Student: The target is a DUF4031 domain-containing protein: MAVLIDPPSWPGPGGLLWSHLVSDGCYEELHEFARRLGVPERAFDRDHYDVPETVYGRAVLLGAEPVSSRELVRRLRAAGLRRPKFRSPAGQPPRFPAGRPPRSSGG

The starting nanobody, numbered sequentially along its chain, is: QVQLQESGGGLVQAGGSLRLSCAASGNIVSNLVVGWYRQAPGKEREFVAGIWEDVTNYADSVKGRFTISRDNAKNTVYLQMNSLKPEDTAVYYCAAVYPDSTNIYWGQGTQVTVSS

Folding the sequences together gives this model.
């Protein structure tokens, strides 16, 4: 089981490039690793953490495996941990209702 | 501009111990994230252990046998390797990064050979 990180390539908040941090084992492993990084649990989004490039080097040196984004998604799917926003389960009719209201973030 | 020098590698029998040292210059080790990696012949380089402030992490294959530590007075990070096995045979690399950077500095490596 491993925690995986892709290169910081997504433009995001703070004018920084961002990476995805995932586990190919279980979410508990991912949450523990994020805690070791000092990344708050509120940064978790369904199946990954979004981490800025300023976290990338310490993530790698604390044990995250650098992989391409394609490989990251492949391993996440192979572990059965992928949670896309709008995918229906295989072999079942779509379950999601018409559009979700926009999230009120409280902020 | 961090420079790293590993030492302490060598030949040891299975069940033995070694302590690797990673001496840093150009910055204070307590300001860095420091890790150990290893690469066996024909294999990809793999994570062994890392330390940042008071946080440590270990590869599953070395937990309970290896301990990473830091000596700020000597500006050095150590890897204490106990209960060594032949599968621990590899070149061990020290690496460091500033906590807010993507640029990793690598040492030259030190050979560890564990005979059965």

Tutor: All structures and binding effects here are model predictions, so experiments might show otherwise.

Student: The binder's CDR3 residue I104 rests against target V60 and L61. Can you tell me whether I to D at position 104 improves or worsens binding?

Tutor: It worsens predicted binding greatly, leaving no reliable pose. Burying a charge against these hydrophobic residues is probably costly.

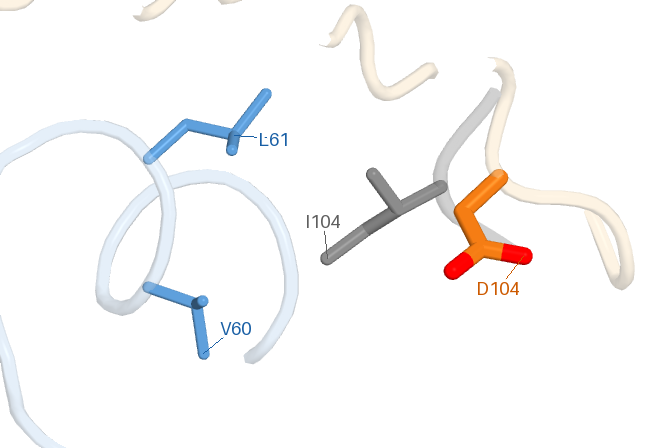
I to D at position 104, overlaid on the earlier pose, with the old side chain gray, the new orange, and target V60 and L61 blue. Dashes in these pictures mark polar contacts in a single prediction; the discussion ignores those that don't recur across predictions.

Student: G50 in CDR2 grazes target L61 and L62. Say whether G to V at position 50 hurts or helps.

Tutor: It hurts badly in the prediction, and the candidate has no settled placement. There may be no room for valine.

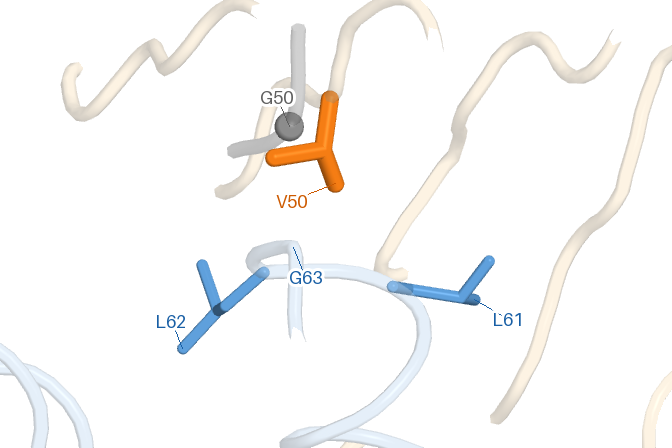
G to V at position 50, with target L61, L62 and G63.

Student: W52 in CDR2 lies against target L37, R58 and L62. Is the binder improved by W to D at position 52?

Tutor: It appears so in the model, and this candidate becomes the reference, the design that subsequent swaps build on. Aspartate gives up L37, keeps the other two contacts and forms a salt bridge with R58. That charge pairing seems to outweigh losing the hydrogen bond from binder P99's backbone to the same arginine.

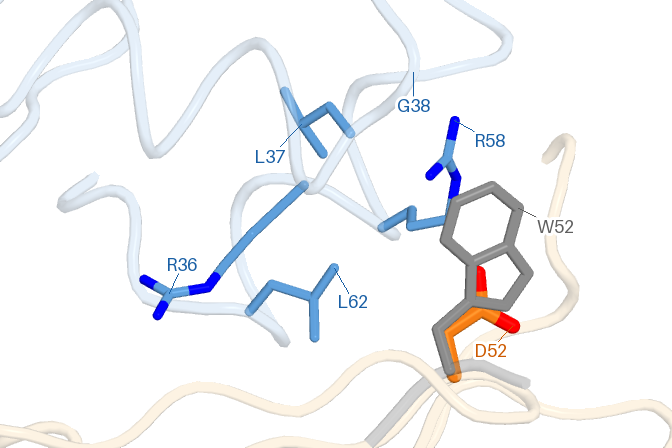
W to D at position 52, with target L37, R58 and L62.

Student: G35 in CDR1 just reaches target L61. Does G to S at position 35 weaken the interaction?

Tutor: No, the predicted interaction is essentially unaffected, so glycine stays. Serine meets target L61 while binder V33 loses it, perhaps an even trade.

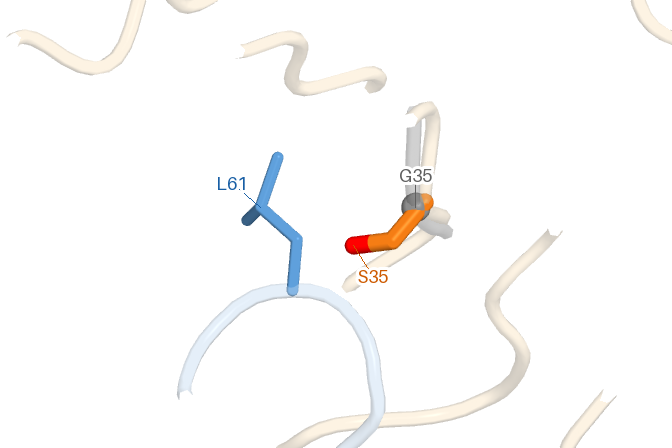
G to S at position 35, beside target L61.

Student: Back to binder I104, against target V60 and L61. Would I to L at position 104 bind better or worse than the reference?

Tutor: Neither; it is predicted to be about the same, and isn't kept. Leucine holds only L61, while binder D100 gains a backbone hydrogen bond with target T54. Another hydrophobic side chain apparently suffices.

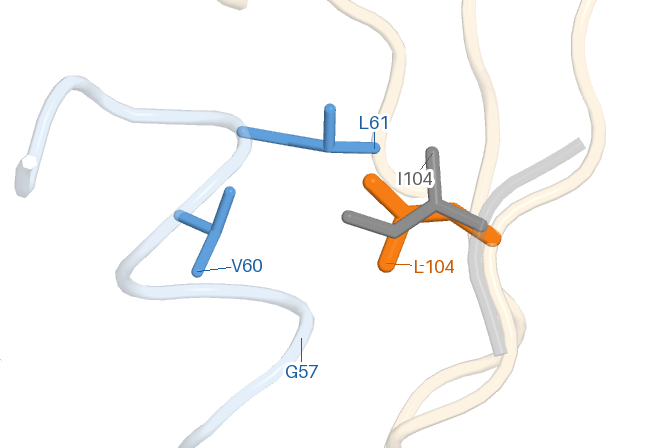
I to L at position 104, with target G57, V60 and L61.

Student: V97 in CDR3 contacts target G57 and L61. Briefly: V to A at position 97 and binding?

Tutor: Predicted binding improves, making this the reference. Alanine touches only G57, and binder A95 eases off target L61. However, binder P99 regains its bond to target R58, and binder T102 hydrogen-bonds to target E53's backbone. A smaller side chain may let the loop settle against the helix.

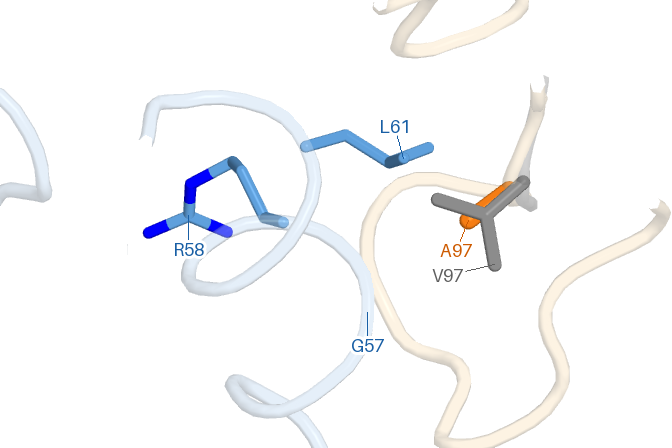
V to A at position 97, with target G57, R58 and L61.

Student: Besides that bond, binder T102 leans on target Y56. Does T to V at position 102 improve or worsen binding?

Tutor: Neither; the prediction looks neutral, so threonine stays. Valine keeps the Y56 contact, but the hydrogen bond goes, as does binder P99's. Neither bond seems essential.

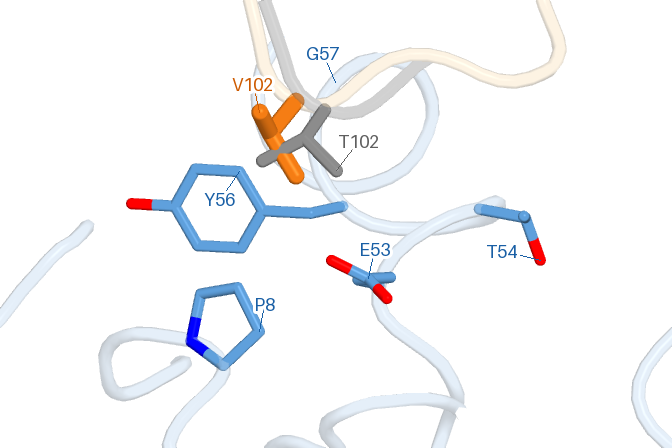
T to V at position 102, with target E53, T54 and Y56.

Student: D100 in CDR3 brushes target T54 and R58. Say whether D to S at position 100 hurts or helps.

Tutor: Neither, by prediction, and the reference stands. Serine only skims T54, suggesting the charge here is dispensable.

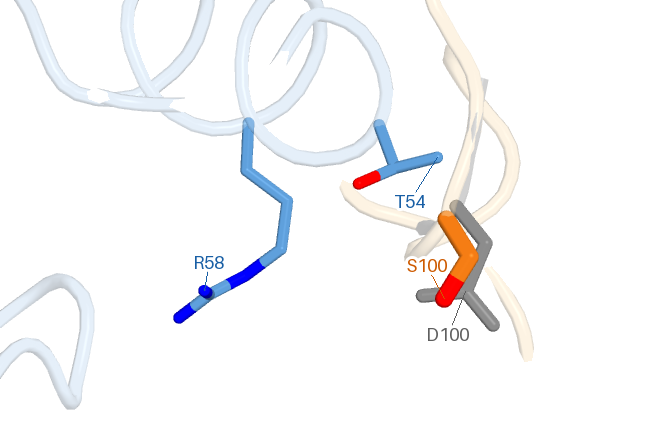
D to S at position 100, with target T54 and R58.

Student: Given those same light contacts, is the binder improved by D to I at position 100?

Tutor: It appears not; computed binding worsens sharply. Isoleucine presses on target T54, while binder P99 loses its bond to target R58 and binder T102 leaves target Y56. Hydrophobic bulk may displace the loop.

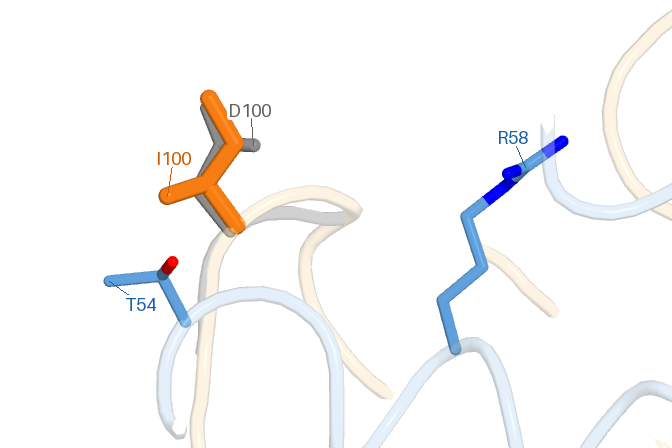
D to I at position 100, with target T54 and R58.

Student: Binder G50 lightly touches target L61 and L62. Does G to H at position 50 weaken the interaction?

Tutor: Yes, the modelled interaction weakens severely, with no convincing pose. Like valine, histidine probably crowds those leucines.

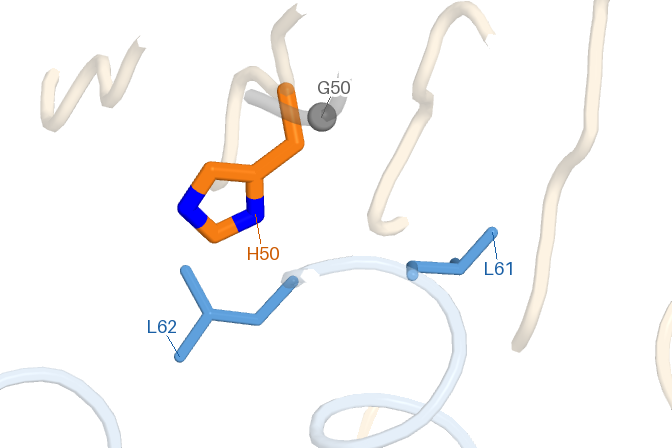
G to H at position 50, with target L61 and L62.

Student: N57 in CDR2 lies against target R36 and hydrogen-bonds to both it and target L62's backbone. Would N to W at position 57 bind better or worse?

Tutor: Far worse than the reference, the model predicts. No dependable pose emerges, likely because tryptophan is bulky and cannot reproduce asparagine's bridging hydrogen bonds.

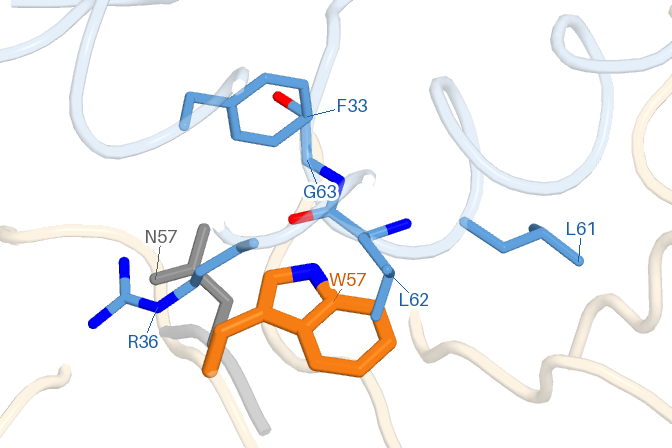
N to W at position 57, overlaid on the earlier pose, with target F33, R36 and L62.

Student: Binder G35 again, just reaching target L61. Briefly: G to M at position 35 and binding?

Tutor: It greatly impairs predicted binding, and the placement becomes uncertain. The space seems to fit serine but not the longer methionine.

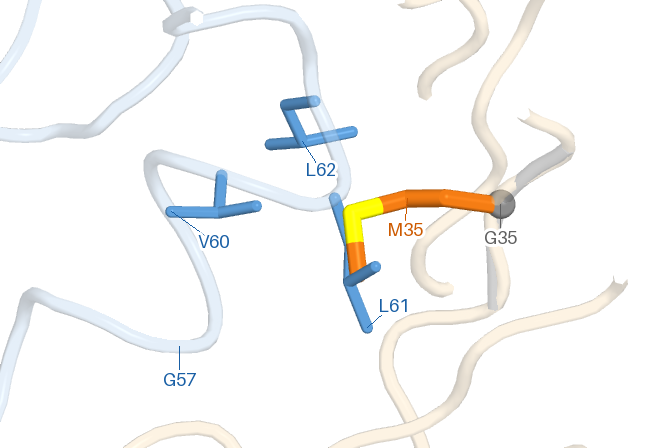
G to M at position 35, overlaid on the earlier pose, with target V60, L61 and L62.

Student: Binder D52 pairs with target R58 and touches target L62. Can you tell me whether D to P at position 52 improves or worsens binding?

Tutor: It worsens it, by prediction. Proline keeps L62 but loses the salt bridge, a likely cause. Contacts also shift elsewhere, bringing binder E44 and E46 near the like charges of target E71 and E65, respectively.

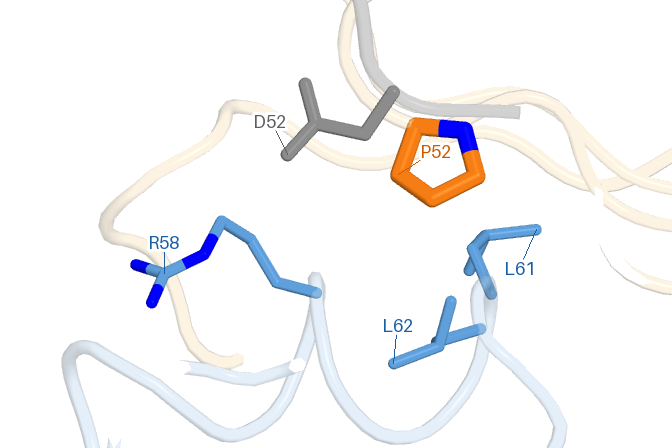
D to P at position 52, with target R58, L61 and L62.

Student: Binder D100 only skims target T54 and R58. Say whether D to L at position 100 hurts or helps.

Tutor: It is predicted to hurt a great deal. Leucine hardly reaches T54, and binder P99's hydrogen bond disappears. That loss was harmless with valine at 102, so the contacts don't explain the drop. Alongside isoleucine, it suggests this position tolerates hydrophobic bulk poorly.

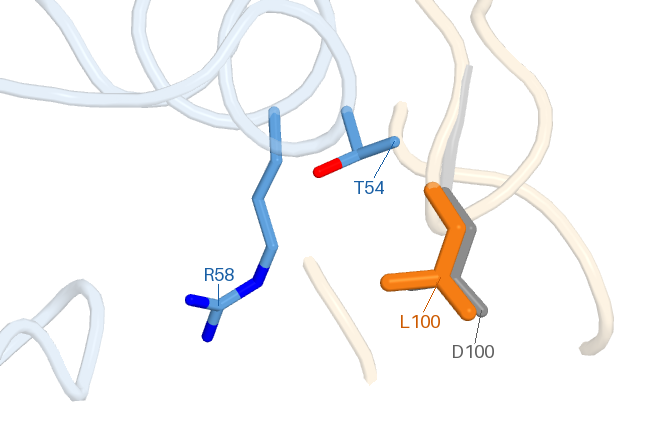
D to L at position 100, with target T54 and R58.

Student: S101 in CDR3 shares a backbone-to-backbone hydrogen bond with target G57. Is the binder improved by S to E at position 101?

Tutor: It appears not; predicted binding hardly changes, so serine stays. Glutamate merely brushes target E53, T54 and G57. The backbone bond goes, as do binder P99's bond and binder V33's contact with target L62; why this costs so little is unclear.

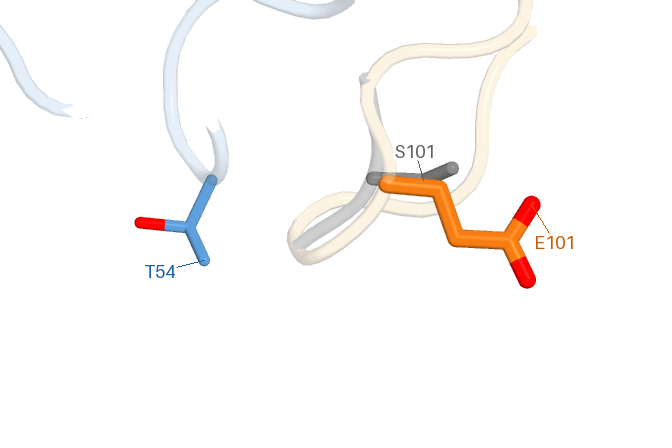
S to E at position 101, beside target T54.

Student: Binder G50 still grazes target L61 and L62. Does G to A at position 50 weaken the interaction?

Tutor: Yes, drastically in the model, which finds no trustworthy pose. Even a methyl group seems too much, whether because space is tight or because the backbone needs glycine's flexibility.

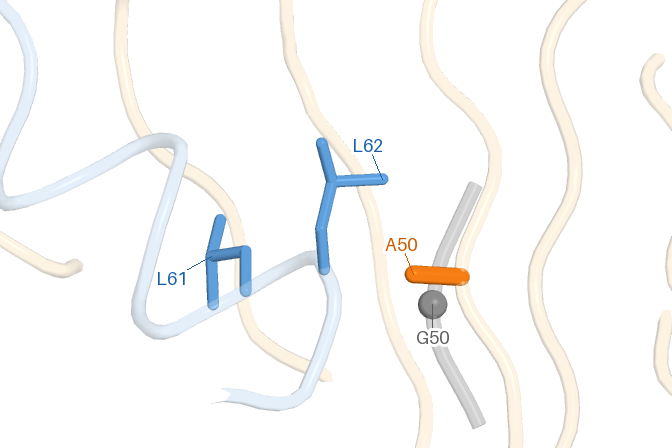
G to A at position 50, with target L61 and L62.

Student: A95 in CDR3 now scarcely meets target L61. Would A to Y at position 95 bind better or worse?

Tutor: It is expected to bind far worse than the reference. The pose is unresolved, plausibly because the ring takes space that L61 needs.

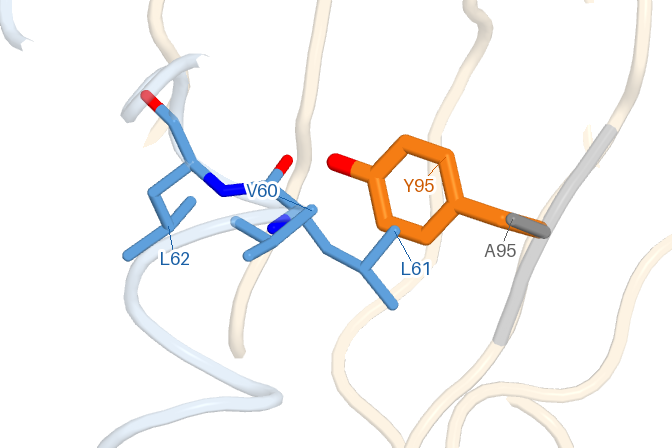
A to Y at position 95, overlaid on the earlier pose, with target V60, L61 and L62.

Student: S30 in CDR1 has no lasting contact with the target. Briefly: S to G at position 30 and binding?

Tutor: It improves predicted binding and becomes the reference. Glycine makes no consistent contact either, while binder V33 loses target L62 and binder P99 loses its bond. The contacts don't explain the gain; a more comfortable loop shape is one possibility.

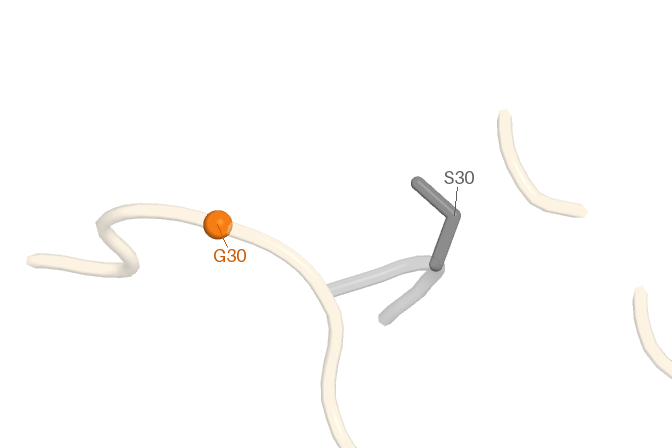
S to G at position 30, with the old binder overlaid on the new pose and no target residue near enough to draw.

Student: Binder D52 sits against target R58 and L62, salt-bridging the arginine. Does D to L at position 52 improve or worsen binding?

Tutor: It worsens computed binding greatly. Leucine only grazes target R36, L37, R58 and L62, and contacts rearrange around binder Y37, N57 and A95. As with tryptophan and proline, the missing negative charge probably matters.

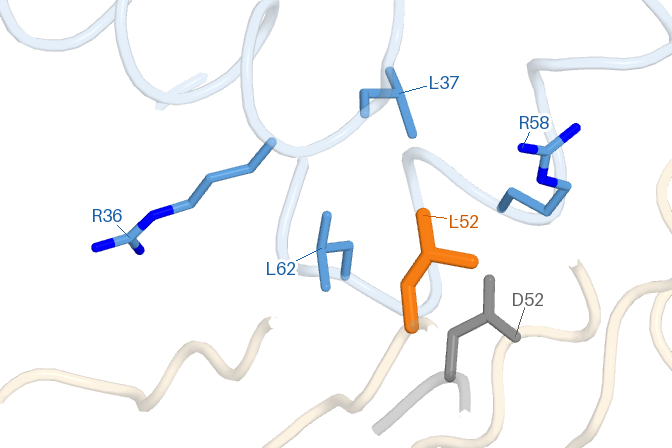
D to L at position 52, with target R36, L37, R58 and L62.

Student: Which design comes out best overall?

Tutor: The one combining W to D at position 52, V to A at position 97 and S to G at position 30. It is predicted to bind far better than the start, with a confidently modelled interface: QVQLQESGGGLVQAGGSLRLSCAASGNIVGNLVVGWYRQAPGKEREFVAGIDEDVTNYADSVKGRFTISRDNAKNTVYLQMNSLKPEDTAVYYCAAAYPDSTNIYWGQGTQVTVSS

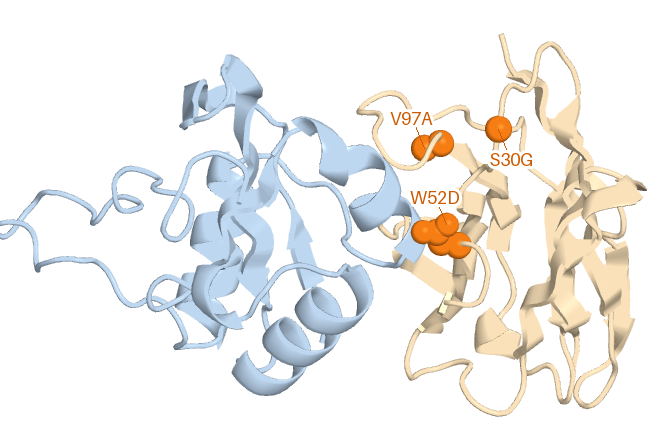
The final complex, with the target pale blue, the binder pale orange and the changed side chains as orange spheres.

Student: What does this target want from a binder?

Tutor: The predictions favor a close fit around the target helix bearing G57, R58, V60, L61 and L62. Binder V33, I104 and the framework aromatics Y37 and F47 cover its hydrophobic side chains, with leucine also acceptable at 104. Binder D52 supplies a negative partner for target R58, and binder N57 hydrogen-bonds to target R36 and L62. Binder S101 and T102 add hydrogen bonds that appear dispensable.

Elsewhere on the binder, the predictions favor small residues: glycine at 50, glycine or serine at 35, alanine at 95 and 97, and, away from the interface, glycine at 30. They argue against aspartate at 104, hydrophobic residues at 52 or 100, and bulk at 35, 57 or 95. A light contact, as at 50, need not mean there is room to fill.